Designing a minibinder against FlgN

The target is FlgN from Caproicibacterium, a member of a family of flagellar export chaperones. Its binding site is a helical surface where nonpolar side chains, such as methionines and leucines, lie among charged and polar ones.

Target sequence: MEADQIAHLLQEKSRLFTEFLEISKQMCTADMDLLEQEMQKRLDLQKQIETLDSQLQPLFQANPDAAEAAKNKCDVSRLTAENAKVYDAALKLHGILFQLQKIEPQLRDRLLTERSALLEKLESTQKSPAAAAHRYYQSAHMTYPVARRSPHFGDA

Starting binder sequence: EIREILEILLEFLEIRPQYFEQYRRLVRQLGGDEDEEEQIRADQAETKGEYTRVRAVRDFLRAEARRE

The two are predicted to dock like this:
């Protein structure tokens, strides 16, 4: 009943995140011209995932045991057959999210490296007045801590 | 040359705010807290600010080239 529907929605969420993961892998090496198209595909997937989450929320509220099974932190020996399906679907989803956590720093580093390479090229042209203006604006690219810290899930 | 580099940089800087928005949504899926999401929104705003400043330099150089 609710547990079967929960497991189905979690399987659909896993399918969407698998597609999201494959697009993220492609973005690590794609040409600049393709990145915007791939970004749009990821955004469309995220919107579908958020729709699935809005469907899941009331089902979890109606079935607290299934909600605990979906966290993968429950006593597995006490699961009903239906809630075992929820547990298994959630485990697959969490595995896909773990893979996304591992690839996300690579994509972020690519975006930072491309910017840094272009800034270095601008610095190499320091002999013109325009280059002097760019050096002034380069000081505004700021060295704030976020670029020097791992994302939250990068520690998992 | 400098103008060509700036055009490439502007194209790249347009992509980064989109990336940070998607990353924020992903952090939410992973159970990240409000402090993490707030930091990502700050990073997104910084990238938008950088775009604006670089665009101003590009536009200045275009105006200088037309005076010749």

The binder has 68 residues in two helices, with the first making most of the contacts. All structures and binding outcomes here are computed, not measured. Each round edits the incumbent, the best design so far, and is judged against it. Edited residues always belong to the binder, and the partners they touch belong to the target.

Round 1. The edit is alanine in place of Glu50, a second-helix residue that lies against the target's Arg115 and forms a salt bridge with it. With this edit, predicted binding goes down, and the incumbent stays. The variant has no reliable pose, so its contacts cannot be read. Alanine may simply be too small to replace the interaction it removes.

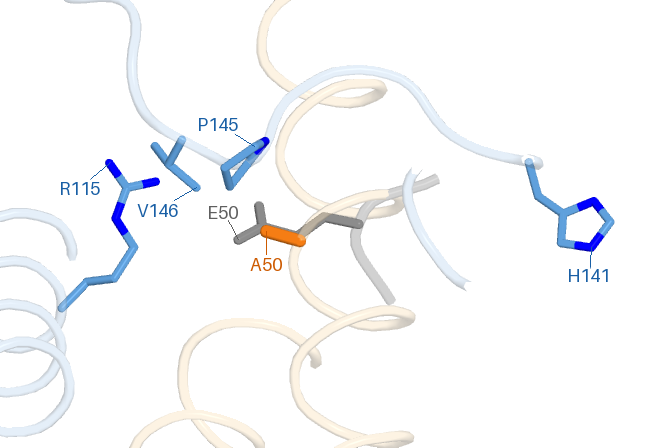
Alanine in place of Glu50 near the target's Arg115, His141, Pro145 and Val146, with the old side chain gray, the new one orange and target residues blue. Throughout, dashed lines are the polar contacts of just the one model drawn; a bond that most other predictions lack is treated as absent in the text.

Round 2. Asparagine goes in place of Gln18, which grazes Met39 from the first helix. The modelled interaction is undermined, and the edit is dropped. Asn18 grazes the same methionine, and the contacts do not explain the loss, though asparagine generally suits a helix less well than glutamine.

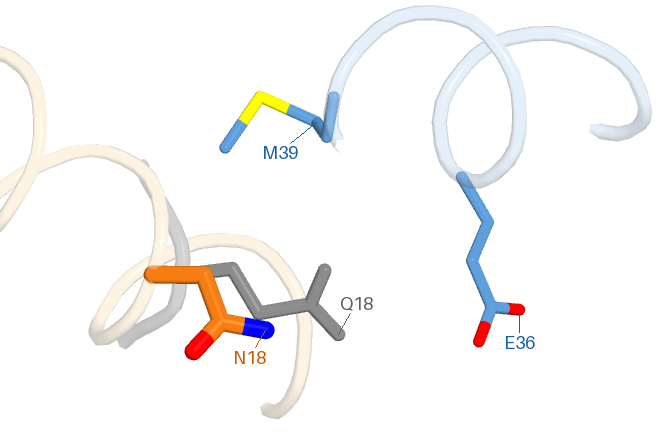
Asparagine in place of Gln18, with the target's Glu36 and Met39.

Round 3. The edit is histidine in place of the binder's Glu36, which has no steady target contact in this pose. In predicted binding, the variant underperforms the incumbent and is set aside. His36 finds no steady partner either, but the pose shifts, so the effect may be indirect.

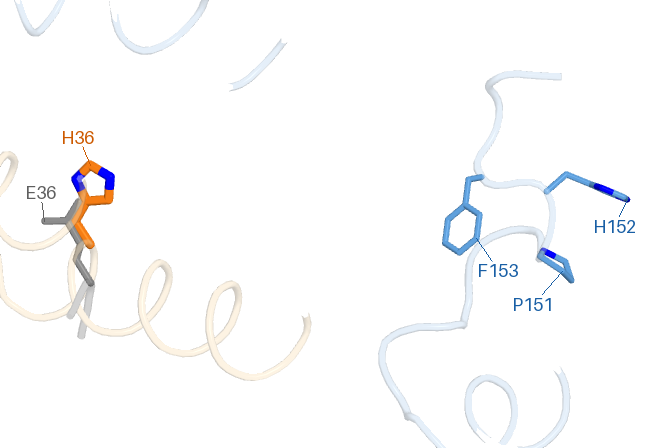
Histidine in place of the binder's Glu36, with the target's Pro151, His152 and Phe153.

Round 4. Leucine goes in place of Arg16, a first-helix residue close to the like charge of the target's Arg115. Following this edit, the complex is predicted to be far more stable, and the variant becomes the incumbent. Leu16 packs against Leu111 and Arg115. The pose shifts, and the binder's Leu9 gains contact with Leu119 and Leu122, while its Ile2 reaches Gln126. The likely reason is that leucine both removes a repulsion and supplies a compact nonpolar surface, which can rest against a leucine or the hydrocarbon stem of an arginine.

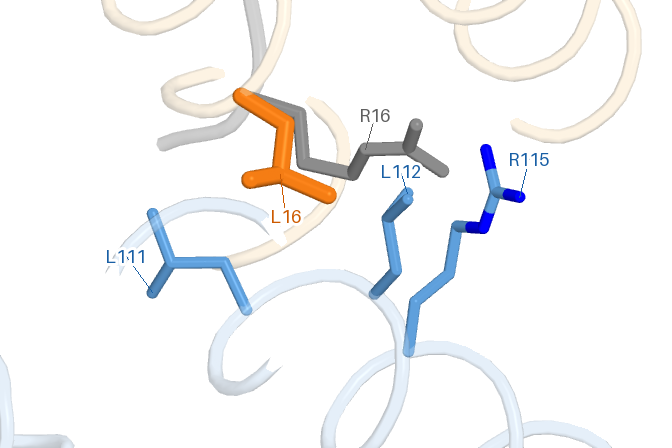
Leucine in place of Arg16, with the target's Leu111, Leu112 and Arg115.

Round 5. The edits are valine in place of Glu11, isoleucine in place of Leu26 and alanine in place of Thr52. Of the old residues, only Leu26 holds steady contacts, with Leu100 and Glu104. The result is likely a poorer binder than the incumbent, by prediction, and is discarded. Ile26 exchanges Leu100 for Phe20, Val11 brushes the target's Glu36, and Ala52 has no steady partner. The loss cannot be assigned to any one edit.

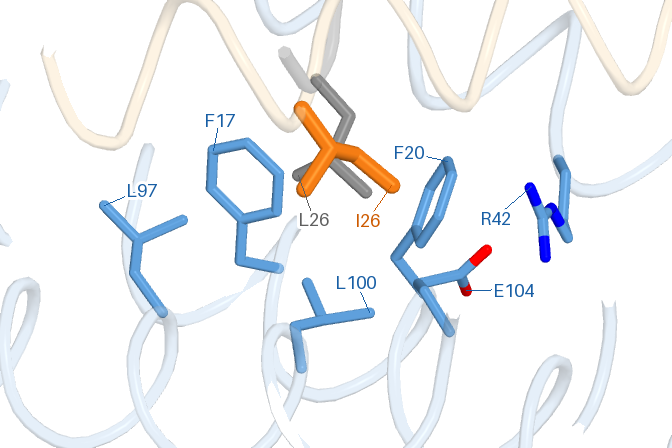
Isoleucine in place of Leu26, with the target's Phe17, Phe20, Arg42, Leu97, Leu100 and Glu104.

Round 6. Arginine goes in place of Gln29, which rests on Phe17 and hydrogen-bonds to Asp53 late in the first helix. The variant shows essentially unchanged predicted binding, so the incumbent remains. Arg29 keeps Phe17 and forms a salt bridge with Asp53, but also approaches the positive Lys13. Attraction and repulsion plausibly cancel.

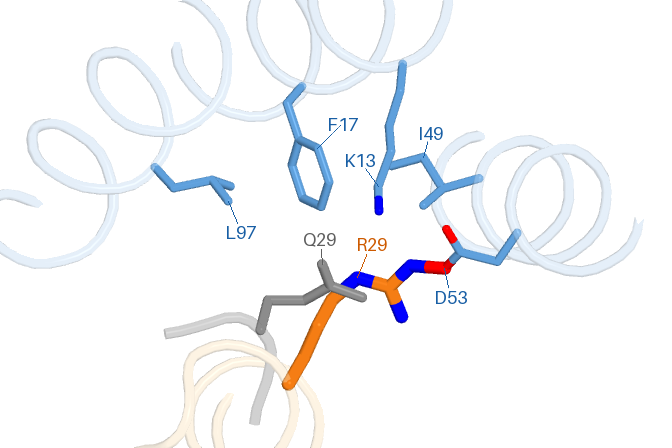
Arginine in place of Gln29, with the target's Lys13, Phe17, Ile49, Asp53 and Leu97.

Round 7. The edit is histidine in place of Leu9, which sits against Leu118, Leu119 and Leu122. If it is applied, binding is expected to go down, so leucine stays. His9 retains only Leu118, the pose shifts, and the binder's Ile8 loses its own contact with that residue. A polar ring is probably a poor match for a patch of leucines.

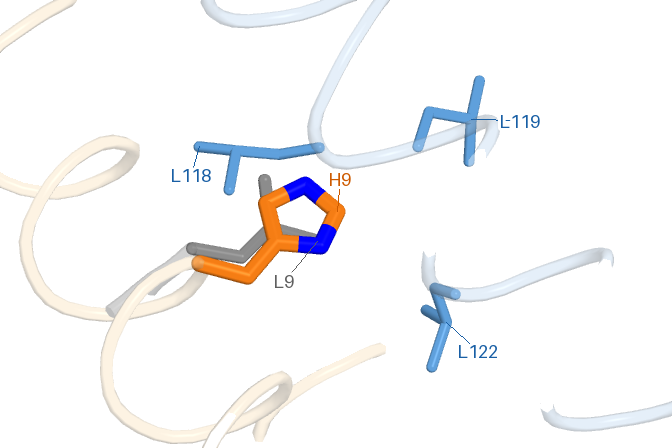
Histidine in place of Leu9, with the target's Leu118, Leu119 and Leu122.

Round 8. Lysine goes in place of Glu1, arginine in place of Tyr23 and valine in place of Glu50. Glu1 has no steady partner, Tyr23 lies on Glu104 and Arg108, and Glu50 pairs with Arg115. The modelled interaction is largely undisturbed, and none of the edits is kept. Lys1 grazes Thr125, Arg23 faces the like charge of Arg108, and Val50 packs against Leu119, while the binder's Glu46 now meets Arg115. Gains may offset losses, and the salt bridge from position 50 appears dispensable in this setting.

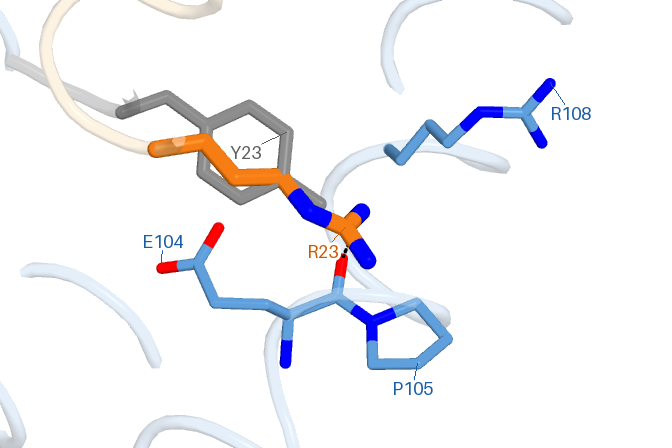
Arginine in place of Tyr23, with the target's Glu104, Pro105 and Arg108.

Round 9. The edits are isoleucine in place of Gln18, tryptophan in place of Gln22 and glutamate in place of Thr47. Gln18 skims Met39, and Thr47 hydrogen-bonds to Arg115. Gln22 lies against Arg42 and Gln46, with hydrogen bonds to both and to the backbone of Met39. The variant's predicted binding falls far below the incumbent's, and it is rejected. In a different pose, Trp22 contacts Phe17, Phe20, Gln46 and Ile49, while Ile18 and Glu47 have no steady partners. The lost hydrogen bonds are a plausible cause, although no edit is isolated.

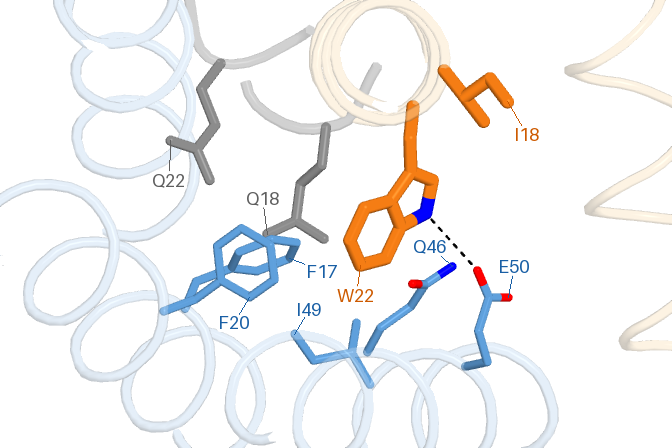
Tryptophan in place of Gln22 and isoleucine in place of Gln18, with the old binder laid onto the new pose beside the target's Phe17, Phe20, Gln46, Ile49 and Glu50.

Round 10. Histidine goes in place of Arg25, tryptophan in place of Asp43 and aspartate in place of the binder's Glu50. The old residues form salt bridges with the target's Glu50, Arg108 and Arg115, respectively. Following these edits, the computed complex is more stable, and all three pass into the new incumbent. His25 lies against the target's Gln46, Ile49 and Glu50, Trp43 covers Arg108 and Leu112, and Asp50 touches Leu119. The binder's Tyr23 also gains a hydrogen bond to Arg108. Close packing may be worth more here than salt bridges, which water weakens, but the credit belongs to the set.

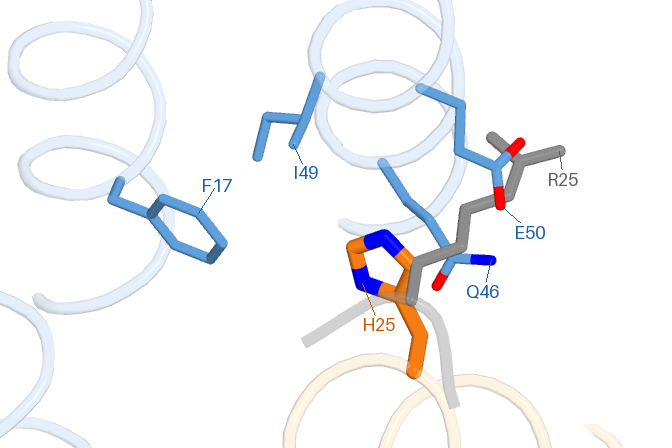
Histidine in place of Arg25, with the target's Phe17, Gln46, Ile49 and Glu50.

Round 11. The edits are tyrosine in place of Phe12, asparagine in place of Ile15 and aspartate in place of Trp43. Phe12 sits among Met32, Leu111, Glu114, Arg115 and Leu118; Ile15 touches Glu36 and Met39; and Trp43 covers Arg108 and Leu112. This is predicted to be a poorer binder, and the incumbent stands. Tyr12 adds a hydrogen bond to the backbone of Leu111, Asn15 keeps the same neighbors, and Asp43 restores the salt bridge to Arg108, which loses its hydrogen bond from the binder's Tyr23. Together, the more polar side chains may cost more to strip of water than their new bonds repay.

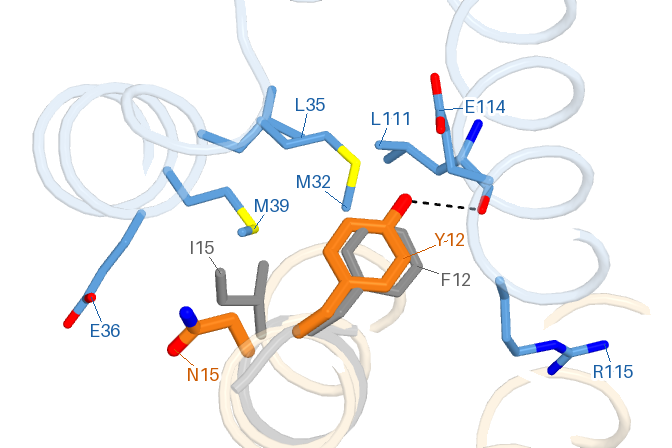
Tyrosine in place of Phe12 and asparagine in place of Ile15, with the target's Met32, Leu35, Glu36, Met39, Leu111, Glu114 and Arg115.

Round 12. Isoleucine goes in place of Leu26, this time alone; the leucine contacts Leu100 and Glu104. The variant shows about the same predicted binding and is not adopted. Ile26 keeps both partners and adds Phe20. Either isomer seems to fit, which suggests that the other edits caused the loss in round 5, although the incumbent has since changed.

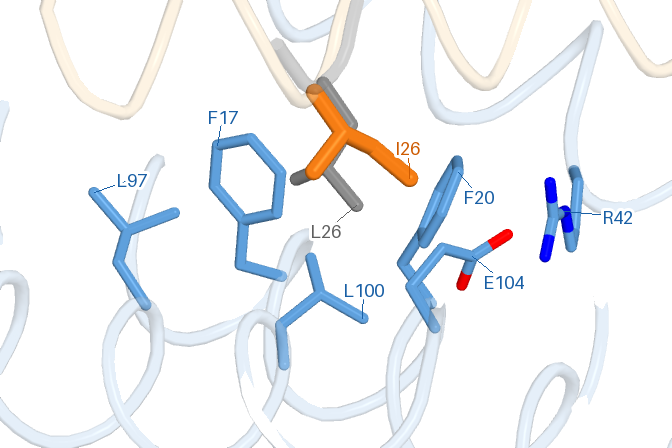
Isoleucine in place of Leu26, with the target's Phe17, Phe20, Arg42, Leu97, Leu100 and Glu104.

Round 13. The edits are lysine in place of Gln18, tryptophan in place of Glu46 and glutamine in place of Thr47. Gln18 now has no steady contact, while Glu46 and Thr47 hold Arg115 by a salt bridge and a hydrogen bond. With these edits, predicted binding drops sharply, and they are discarded. Trp46 touches Arg115 and the stretch from Met142 to Pro145, but Lys18 and Gln47 only brush the target. The pose shifts, and the binder's Ile2 and Leu9 lose Thr125 and Leu122, respectively. The new packing apparently cannot make up for these losses and the missing polar bonds to Arg115.

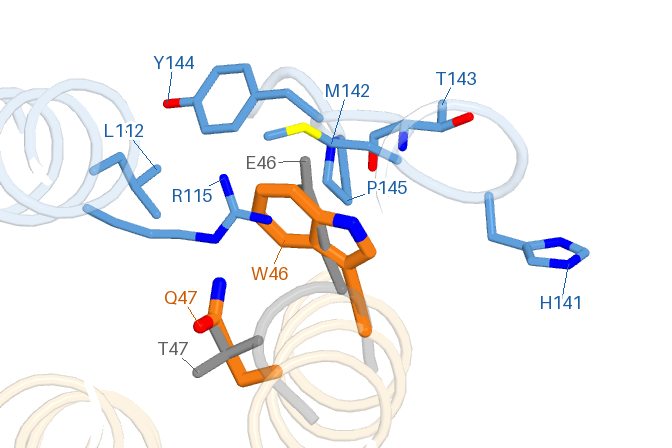
Tryptophan in place of Glu46 and glutamine in place of Thr47, with the target's Leu112, Arg115 and His141 through Pro145.

Round 14. Phenylalanine goes in place of Gln22, which hydrogen-bonds to Arg42 and the backbone of Met39. Due to this edit, the modelled interaction is severely undermined, so glutamine stays. Phe22 contacts Phe17, Phe20 and Gln46 but cannot make those hydrogen bonds. Nearby, the binder's His25 loses Gln46 and Ile49, and its Gln29 loses Phe17. This single edit supports the suspicion from round 9 that a bulky ring here removes a polar anchor and crowds its neighbors.

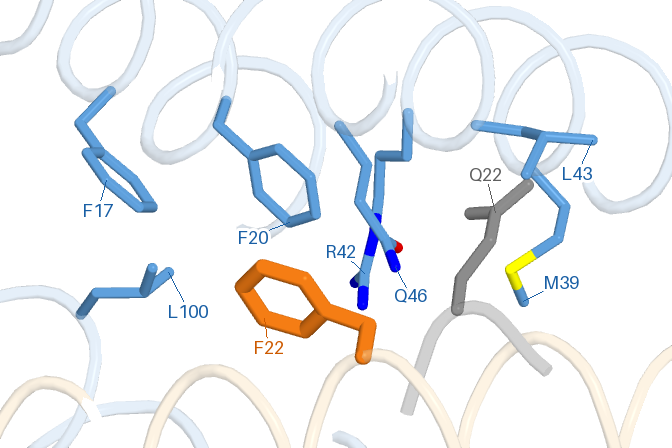
Phenylalanine in place of Gln22, with the target's Phe17, Phe20, Met39, Arg42, Leu43, Gln46 and Leu100.

Round 15. The edit is valine in place of Ile15, which rests against the target's Glu36 and Met39. In predicted binding, the variant parallels the incumbent, which is retained. Val15 reaches the same partners, so isoleucine's extra carbon seems to add little.

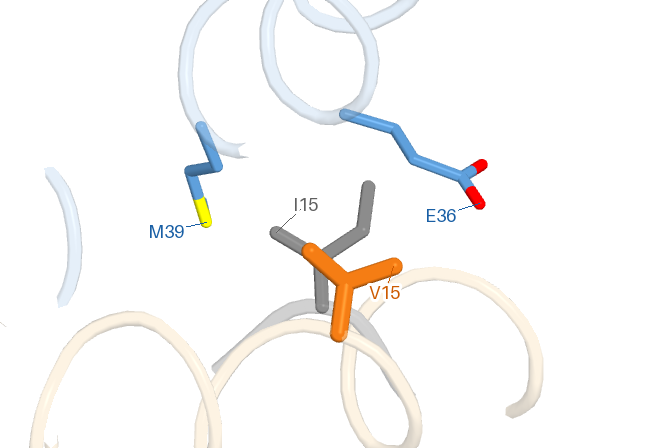
Valine in place of Ile15, with the target's Glu36 and Met39.

Round 16. Glutamate goes in place of Leu6, leucine in place of Arg55 and isoleucine in place of Val57. Leu6 packs against Leu122, Arg55 has no steady partner, and Val57 grazes Gln126. The complex is predicted to be about equally stable, and the edits are not kept. Glu6 only skims Leu122, the binder's Ile2 loses Leu122 and Thr125, and Leu55 stays unengaged. Ile57 now packs against Leu122, perhaps compensating.

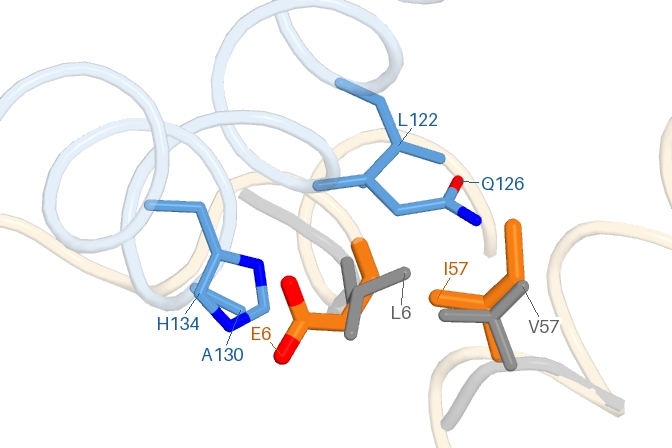
Isoleucine in place of Val57 and glutamate in place of Leu6, with the target's Leu122, Gln126, Ala130 and His134.

Round 17. The edit is threonine in place of Ile15, the neighbor of the target's Glu36 and Met39. The prediction puts this variant on par with the incumbent, so isoleucine remains. Thr15 preserves both contacts. Like valine and isoleucine, it branches next to the backbone, and that shape may be enough here even with a hydroxyl group.

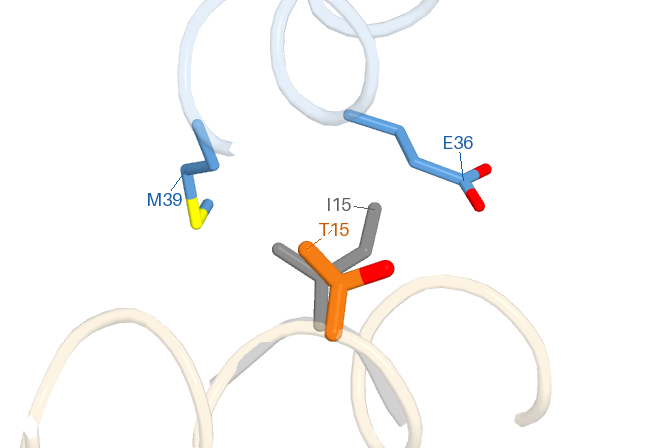
Threonine in place of Ile15, with the target's Glu36 and Met39.

Round 18. Leucine goes in place of Ile8, tyrosine in place of Leu16 and phenylalanine in place of Tyr19. Ile8 touches Leu118, and Leu16 touches Leu111 and Arg115. Tyr19 nestles among Met39, Arg42, Glu104, Leu107, Arg108 and Leu111, hydrogen-bonding to Glu104 and the backbone of Arg108. The variant shows greatly reduced predicted binding and is rejected. Leu8 loses steady contact, and Phe19 keeps most of the packing but neither hydrogen bond. Tyr16 bonds to the backbone of Leu111 and Leu112, yet the binder's Leu9, Asp50 and Val54 lose contacts with Leu119 or Leu122. The missing hydroxyl at 19 and the added bulk at 16 are both plausible causes.

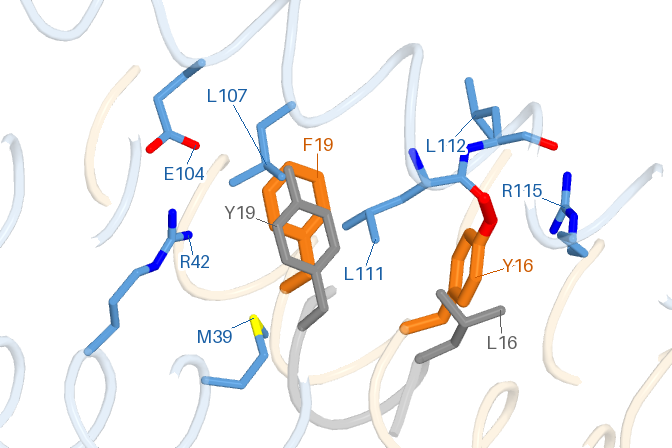
Phenylalanine in place of Tyr19 and tyrosine in place of Leu16, with the target's Met39, Arg42, Glu104, Leu107, Leu111, Leu112 and Arg115.

Round 19. The edit is lysine in place of Val57, which brushes Gln126 from the second helix. If it is applied, predicted binding stays flat, and the incumbent holds. Lys57 lies against Gln126 and hydrogen-bonds to it, but such a bond at the interface's edge probably gains little over bonding to water.

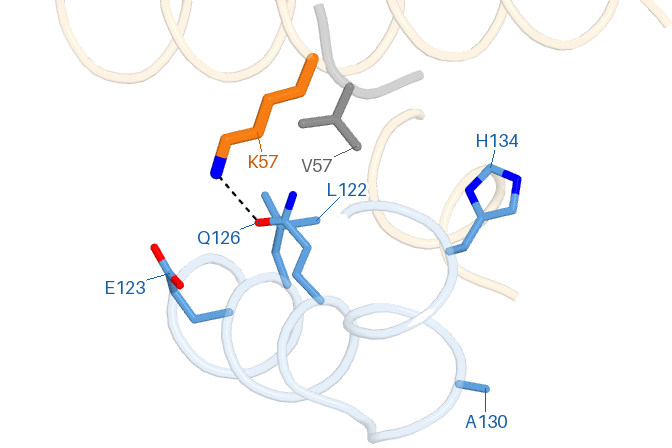
Lysine in place of Val57, with the target's Leu122, Glu123, Gln126, Ala130 and His134.

The best design overall is the incumbent from round 10, which carries Leu16, His25, Trp43 and Asp50. It is predicted to bind far better than the starting design, and its interface is modelled with confidence.

Final binder sequence: EIREILEILLEFLEILPQYFEQYRHLVRQLGGDEDEEEQIRAWQAETKGDYTRVRAVRDFLRAEARRE

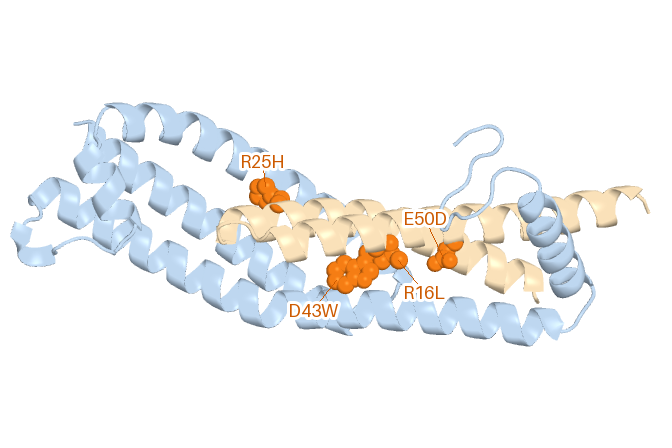
The final complex, with the target pale blue, the binder pale orange and the side chains that differ from the start as orange spheres.

Against FlgN, the predictions favor a nonpolar stripe along the binder's first helix. Leu9 meets the target's Leu118, Leu119 and Leu122, Phe12 sits between Met32 and Leu111, and Leu16, the clearest single gain, lies against Leu111 and Arg115. Farther along, they favor hydrogen bonding: Gln22 to Arg42 and the Met39 backbone and, on less direct evidence, Tyr19 to Glu104 and the Arg108 backbone. The binder's His25, Trp43 and Asp50 are favored as a group, and its Glu46 and Thr47 give the target's Arg115 polar partners.

Binder position 15 accepts isoleucine, valine or threonine, position 26 leucine or isoleucine, position 29 glutamine or arginine, and position 57 valine or lysine. The predictions argue against a positive charge at 16, a polar ring at 9 and a large aromatic at 22, and against trading established anchors for new contacts at the periphery.